# A minibinder on the helices and strand loop of a PadR-like regulator

The surface covered by this binder ran from a helical patch rich in charged residues, past a proline and a tyrosine, to a loop between strands that presented an isoleucine. It belonged to a transcriptional regulator of the PadR-like family, and the binder was a helical protein of 79 residues. All structures and binding outcomes here were computed by prediction, not measured.

Target sequence: MWFQSGRRRDLCAVLYDAGELRGQKLKTRLERYYDLRIDPQSFYGTLDALVESGHLERRTEGIYDVYALTDAGAGRVESYYEWLAARVENGERRTADADEVGDAAGAADAGGPVVD

Starting binder: SSLEDELNPEVVSYVIVKAAFKEAKALGISIDDEKALKKLIRKALKQYYKDIGADPSAVLEALTEKVYKRLIKKLRRSQ

Here is the predicted structure of the unmutated complex.
């Protein structure tokens, strides 16, 4: 279950960057990112689920299905990016390297973990 | 190897079965019209190989038969 959630996020992120892609090209990009092969049946099942849940739209172009994010799917990517960015910018690893003595105003006993 | 992935028979079959099914439904082609269904399949296979820059000649008939069997199953389930 966890792997399917991570794959769904990464699928949407690739489409956010690319705009739209044929399913086969999307599969290739994910496989290159993961440096592993994805089972075709599992991959296309994930695409179908994302279309059904309203995160992707699908149209036919010749013999191919072409996928793009809906507004809902794009919103999920943007929300995830903002959440992730906050972890990176305000997390222990980043703030520990850049910490300065006065990071908590007047609180010598900011004894709980401080963002840094 | 990305070309080997694009030539994977399961990937090719998935793309072509789906395309042929949609077109057969749109054109109202009978499930019993094997010749017409195989014509759709060959057309789609030739386009696929053209798009990836590969020659289908050696595999065209074998893939057509494989896709045809899967197309028939899909058409029966859609009744």
């Amino acid at each position: 279950m966890w792997f399917q959630s991570g794959r769904r996020r990464d699928l949407c992120a690739v489409l956010y960057d690319a705009g739209e892609l044929r399913g086969q090209k999307l599969k290739t990009r994910l496989e290159r990112y993961y440096d592993l092969r994805i089972d075709p049946q599992s991959f296309y099942g994930t695409l179908d689920a994302l279309v059904e849940s309203g995160h992707l739209e699908r149209r036919t172009e010749g013999i191919y299905d072409v996928y793009a994010l809906t507004d809902a799917g794009a919103g999920r990517v943007e929300s995830y990016y903002e959440w992730l960015a906050a972890r990176v910018e305000n997390g222990e690893r980043r703030t520990a390297d850049a910490d300065e003595v006065g990071d908590a105003a007047g609180a010598a006993d900011a004894g709980g973990p401080v963002v840094d | 190897s990305s070309l080997e992935d694009e030539l994977n028979p399961e990937v090719v079959s998935y793309v072509i079965v789906k395309a042929a099914f949609k077109e057969a439904k749109a054109l109202g082609i009978s499930i019993d019209d094997e010749k017409a269904l195989k014509k759709l399949i060959r057309k789609a296979l030739k386009q696929y190989y053209k798009d990836i820059g590969a020659d289908p000649s050696a595999v065209l008939e074998a893939l057509t038969e494989k896709v045809y069997k899967r197309l028939i199953k899909k058409l029966r389930r859609s009744q």

Each variant was made from, and compared with, the baseline, meaning the best design so far.

## Binder helix 2 along the target

The first edit changed binder lysine 22 to arginine. The lysine had hydrogen-bonded to target Thr60 and formed a salt bridge with Asp65. With arginine introduced, predicted binding improved greatly, and this became the baseline. Arg22 kept the bridge, rested against Thr60 and hydrogen-bonded to the target's Ile63 backbone. Its broad guanidinium group probably served several partners more easily than lysine's amine.

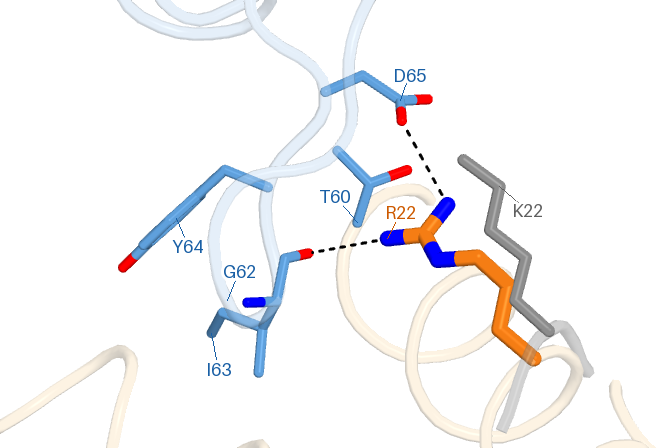
Lysine 22 to arginine near target Thr60, Ile63 and Asp65, with the old side chain gray, the new one orange and target residues blue. Throughout, dashed lines are the polar contacts of just the one model drawn; a bond that most other predictions lack is treated as absent in the text.

Binder tyrosine 14 to phenylalanine removed the hydroxyl from a ring lying against target Tyr44. This variant showed reduced predicted binding. Phe14 touched target Pro40, Gln41 and Tyr44, so lost packing did not explain it; the hydroxyl may have suited these partly polar surroundings.

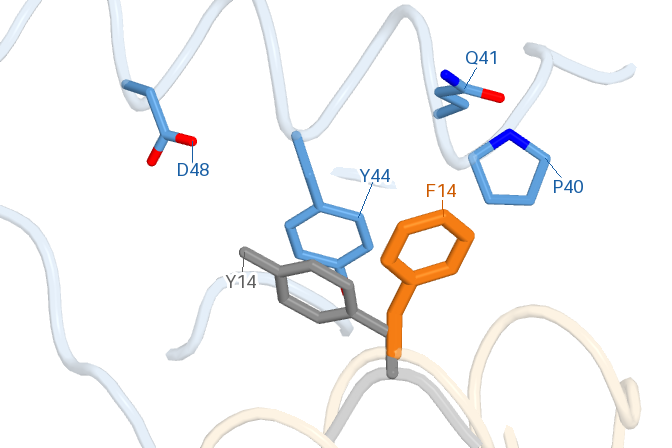
Tyrosine 14 to phenylalanine, with target Pro40, Gln41 and Tyr44.

## The charged patches and the target's Ile63 loop

One variant combined binder aspartate 5 to lysine, glutamate 6 to glutamine and arginine 22 to asparagine. The old residues had formed salt bridges with target Arg37, Lys25 and Asp65, respectively. Together, the edits greatly weakened modelled binding. The binder could not be placed reliably, and no single edit could be blamed.

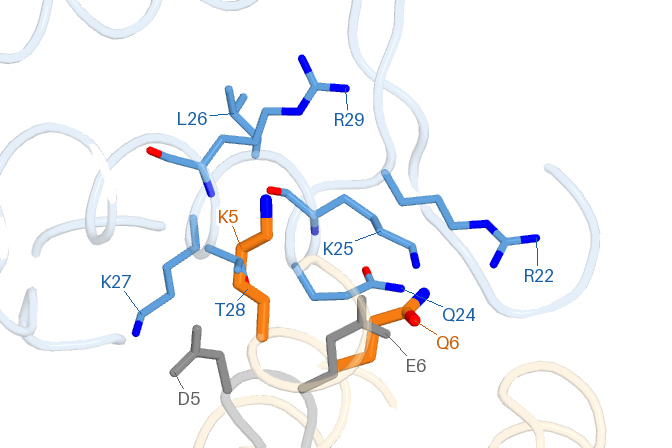
Aspartate 5 to lysine and glutamate 6 to glutamine, overlaid on the earlier pose near target Lys25, Lys27 and Thr28.

Alanine 19 to isoleucine enlarged a binder helix 2 residue that sat against target Ile63. Once it was introduced, predicted binding fell sharply, with no dependable pose. The branched side chain may have lacked room.

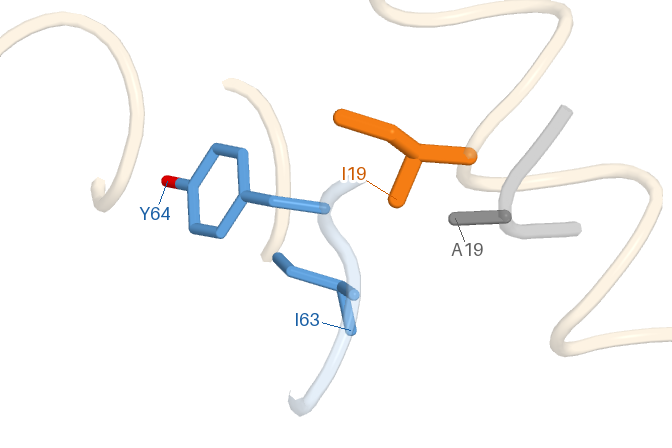
Alanine 19 to isoleucine, with target Ile63 and Tyr64.

Aspartate 5 to arginine reversed a charge on binder helix 1. The aspartate had touched target Thr28 and paired with Arg37, while lying near the negative Glu31. The variant showed much stronger predicted binding and became the baseline. Arg5 bridged to Glu31, hydrogen-bonded to the target's Leu36 backbone and lay against Thr28 and Arg37, and binder Tyr48 gained contact with target Gln24. Attraction to Glu31 plausibly outweighed repulsion from Arg37.

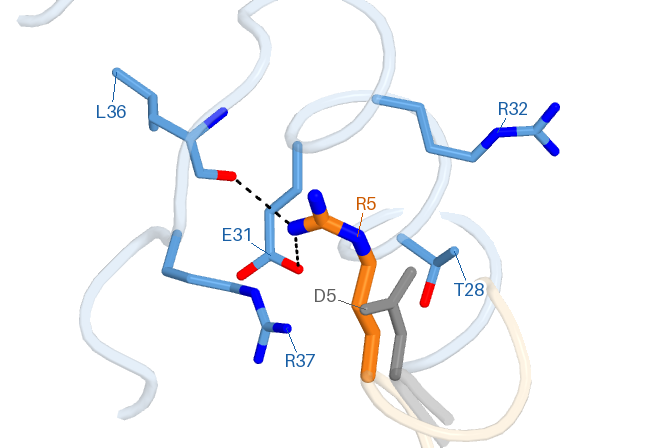
Aspartate 5 to arginine, with target Thr28, Glu31, Leu36 and Arg37.

Binder serine 2 to glutamine, arginine 5 to glutamate and glutamine 47 to valine came together. Ser2 had hydrogen-bonded to target Arg32, Arg5 had paired with Glu31, and Gln47 on helix 3 had touched Ile63. The combination weakened computed binding. Gln2 and Val47 kept their partners, while Glu5 bridged to target Lys27 and Arg37 but sat near Glu31. That repulsion was a possible cause, though not isolated here.

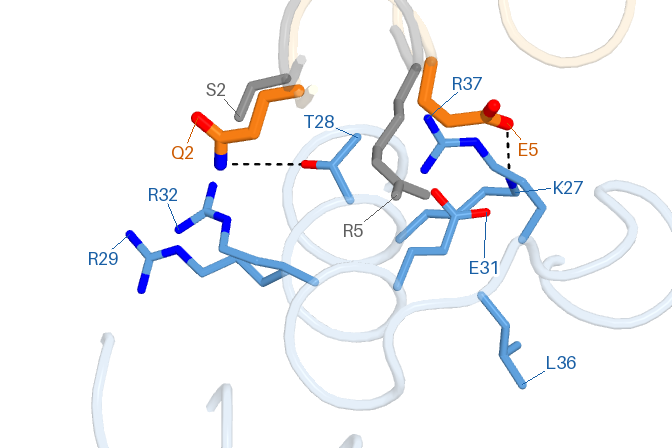
Arginine 5 to glutamate and serine 2 to glutamine, with target Lys27, Glu31, Arg32 and Arg37.

Next came binder valine 11 to glutamine, lysine 18 to glutamate and aspartate 51 to alanine. Val11 had touched target Lys27 and Pro40, Lys18 had paired with Asp65 near Arg58, and Asp51 had hydrogen-bonded to Tyr64. With all three introduced, predicted binding weakened greatly. No trustworthy pose emerged, and their effects could not be separated.

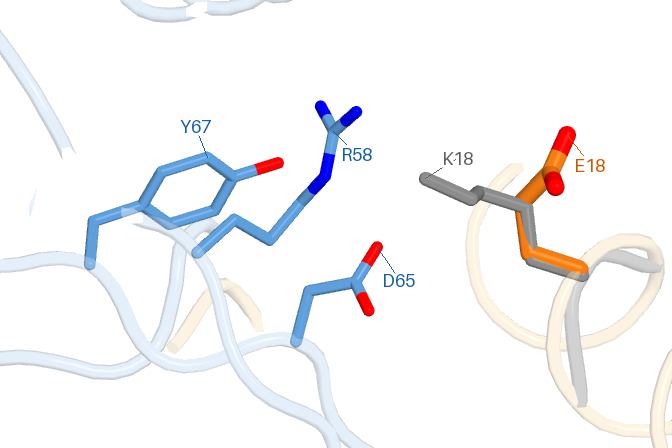
Lysine 18 to glutamate, overlaid on the earlier pose near target Arg58, Asp65 and Tyr67.

## Around the turn between binder helices 1 and 2

Binder glutamate 10 to valine replaced a residue resting on target Pro40. The variant showed far weaker predicted binding and no settled placement. The contacts gave no clear reason, although valine generally suits the start of a helix less well than glutamate.

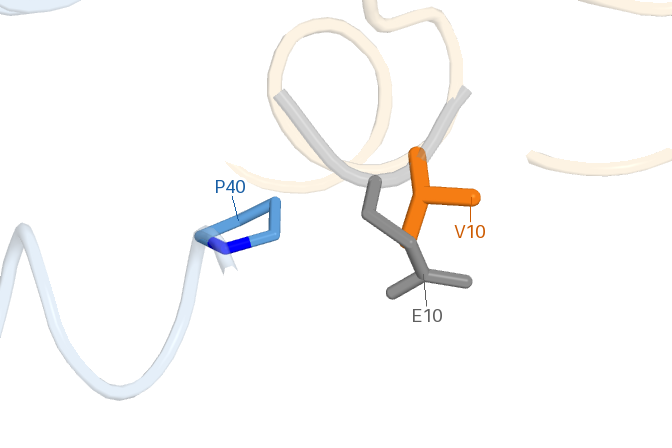
Glutamate 10 to valine, overlaid on the earlier pose beside target Pro40.

Binder glutamate 6 to leucine removed an acid that had touched target Gln24 and formed a salt bridge with Lys25. This edit greatly weakened modelled binding. Leu6 found no lasting partner, and the binder shifted: its Glu10 reached target Lys27 and Tyr44, while its Glu4 and Arg5 lost their bridges to target Arg37 and Glu31. The Lys25 pairing probably helped hold helix 1 in register.

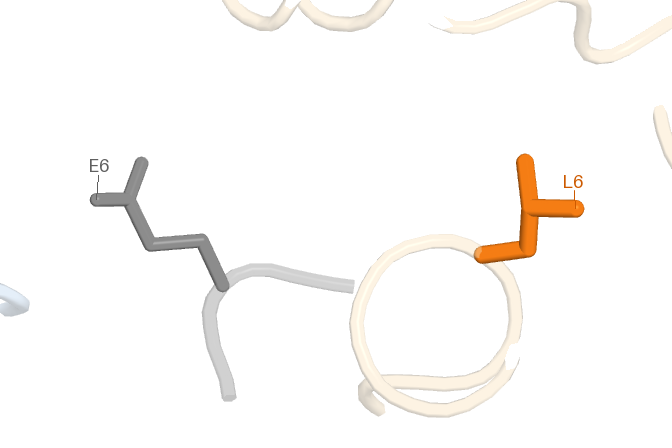
Glutamate 6 to leucine, with the old binder overlaid on the new pose and no target residue near enough to draw.

Asparagine 8 to leucine altered a binder loop residue that only grazed target Pro40. With leucine there, predicted binding dropped steeply. Leu8 merely brushed target Arg37, which lost its contacts with binder Glu4 and Arg5 and paired with binder Glu10 instead. Asparagine may have shaped the turn, positioning its neighbours.

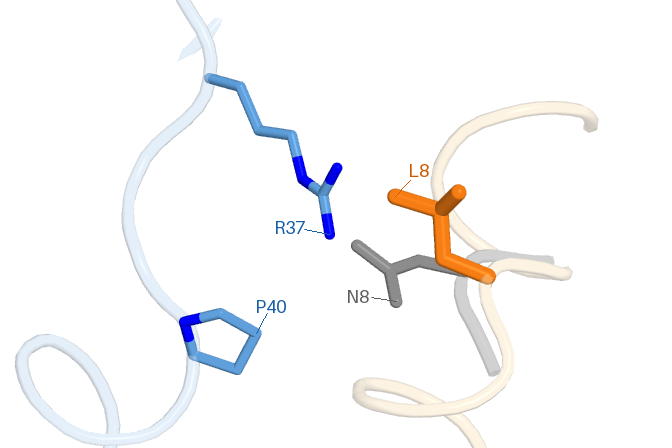
Asparagine 8 to leucine, with target Arg37 and Pro40.

## Contact faces of binder helices 1, 2 and 3

Binder arginine 5 to glutamate was then made alone, replacing the partner of target Glu31 and the Leu36 backbone. The variant showed reduced predicted binding. Glu5 again bridged to target Lys27 and Arg37, which apparently did not make up for facing Glu31 with a like charge.

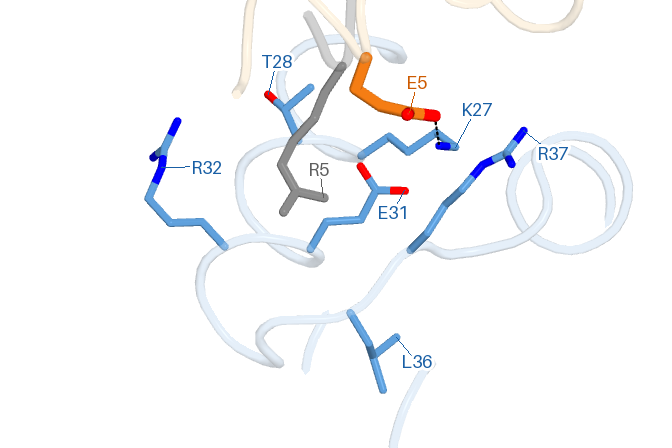
Arginine 5 to glutamate, with target Lys27, Glu31 and Arg37.

Binder arginine 22 to asparagine, also alone, shortened the side chain spanning target Thr60, Ile63 and Asp65. It greatly weakened computed binding and left the pose uncertain. A short, neutral amide presumably could not replace that network, so this edit could have sufficed to sink the earlier combination containing it.

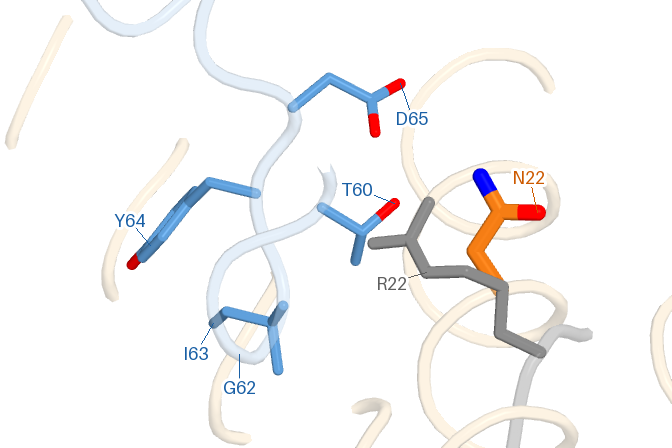
Arginine 22 to asparagine, with target Thr60, Ile63 and Asp65.

Binder alanine 19 to glycine removed the methyl group touching target Ile63. With glycine introduced, predicted binding was far weaker, and no reliable pose remained. Since isoleucine had also fared badly, alanine seemed to offer a close fit, along with better helix stability than glycine.

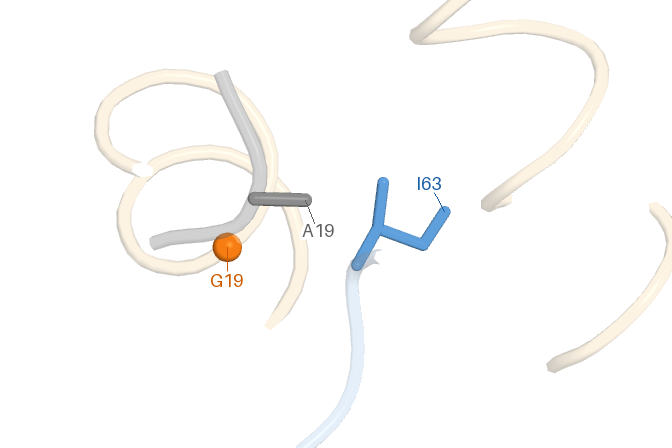
Alanine 19 to glycine, with target Ile63.

Binder valine 11 to glutamine put a polar group where valine had nestled against target Lys27 and Pro40. The variant showed greatly reduced predicted binding. Gln11 hydrogen-bonded to Lys27 and touched target Gln24 but left Pro40, and binder Glu6 and Tyr48 lost contact with Gln24. The new bond was probably worth less than compact nonpolar packing.

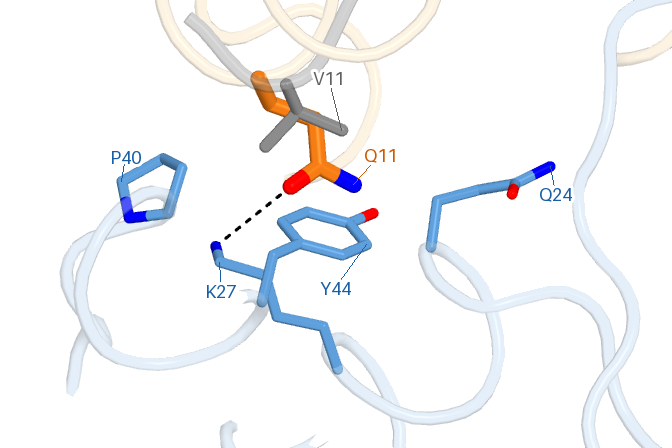
Valine 11 to glutamine, with target Gln24, Lys27 and Pro40.

Binder arginine 5 to isoleucine swapped the residue bonded to target Glu31 and Leu36 for a hydrocarbon. This greatly weakened modelled binding. Ile5 touched target Thr28 and Glu31 without polar bonds, suggesting that packing alone served this charged patch poorly.

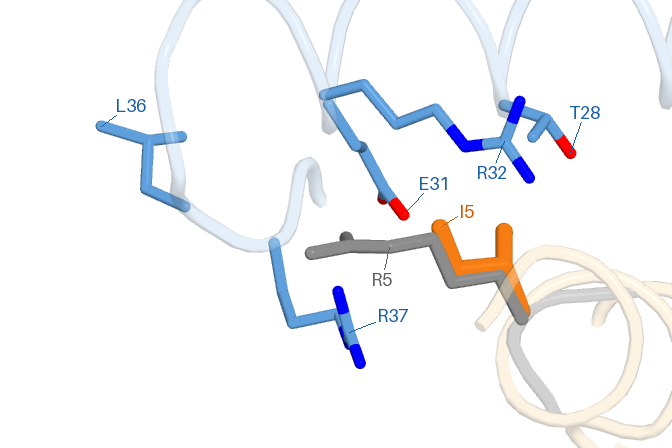
Arginine 5 to isoleucine, with target Thr28, Glu31 and Arg37.

Aspartate 51 to phenylalanine changed a binder helix 3 residue that leaned on target Tyr64 and hydrogen-bonded to it. With the ring introduced, predicted binding fell heavily, and the binder's position was unclear. Losing the hydrogen bond, adding bulk, or both could have been responsible.

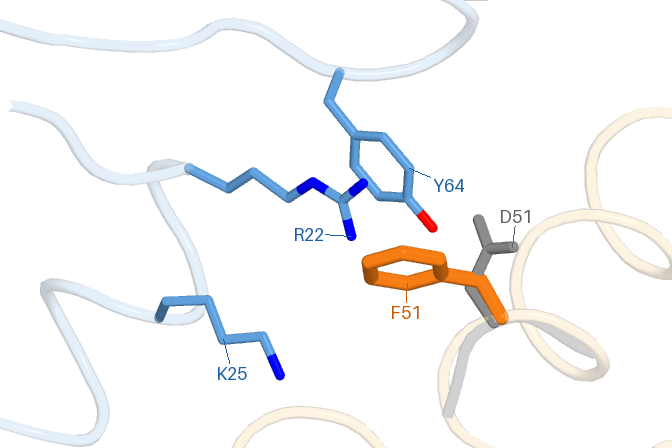
Aspartate 51 to phenylalanine, overlaid on the earlier pose near target Arg22, Lys25 and Tyr64.

Another variant joined binder arginine 5 to serine, lysine 18 to proline and glutamate 23 to phenylalanine. Arg5 had bridged to target Glu31 near Arg37, Lys18 had bridged to target Asp65 near Arg58, and Glu23 had no consistent partner. The variant showed improved predicted binding and became the baseline.

Ser5 hydrogen-bonded to target Lys27 and Glu31 and touched Arg37, Pro18 only skimmed Asp65, and Phe23 settled against Ile63. Binder Arg22 traded its backbone bond with target Ile63 for one with Gly62. Extra nonpolar contact and relief of like-charge repulsion may have helped, but no edit was isolated. Proline usually strains a helix and may simply have been tolerated.

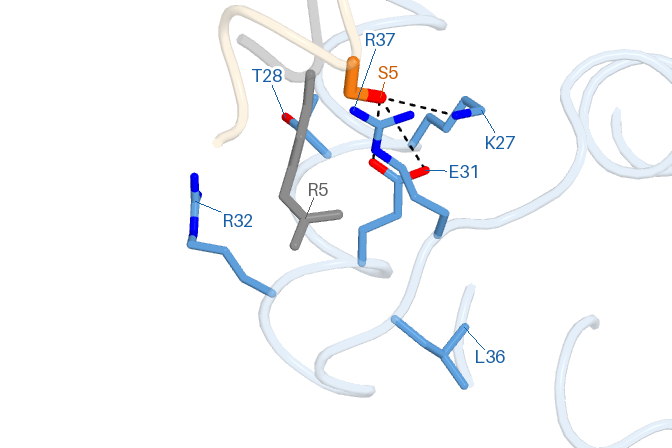
Arginine 5 to serine, with target Lys27, Glu31 and Arg37.

## The whole interface

That variant was the best overall, with far better predicted binding than the start. It carried Ser5, Pro18, Arg22 and Phe23.

Final binder: SSLESELNPEVVSYVIVPAAFRFAKALGISIDDEKALKKLIRKALKQYYKDIGADPSAVLEALTEKVYKRLIKKLRRSQ

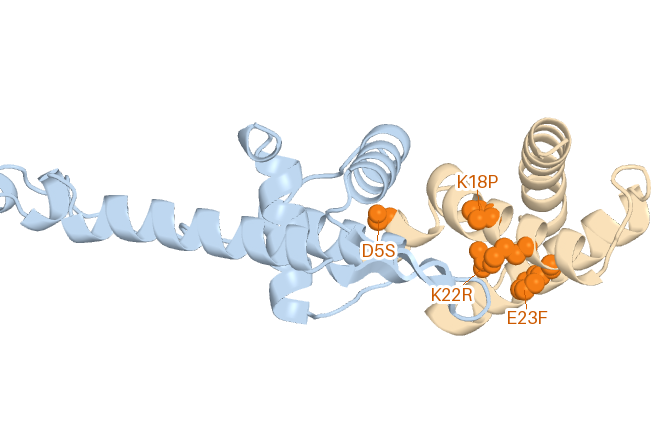
The final complex, with the target pale blue, the binder pale orange and side chains that differ from the start as orange spheres.

At the target's helical patch, the predictions favored a residue at binder position 5 that could bond to target Glu31: arginine, or serine alongside its companion edits. Acids and isoleucine did worse there. They also favored keeping binder Glu6 opposite target Lys25, Asn8 and Glu10 around the turn, compact Val11 against target Pro40, and Tyr14 beside target Tyr44.

At the strands and loop, they favored a long, positive binder Arg22 reaching target Asp65 and the loop backbone, small Ala19 against target Ile63, and Asp51 hydrogen-bonding to target Tyr64. Binder Phe23 was a plausible addition to the Ile63 packing. The edits to avoid were resizing Ala19, making Val11 polar, shortening Arg22, removing the Tyr14 hydroxyl, and placing the tested nonpolar side chains at positions 5, 6, 8, 10 or 51.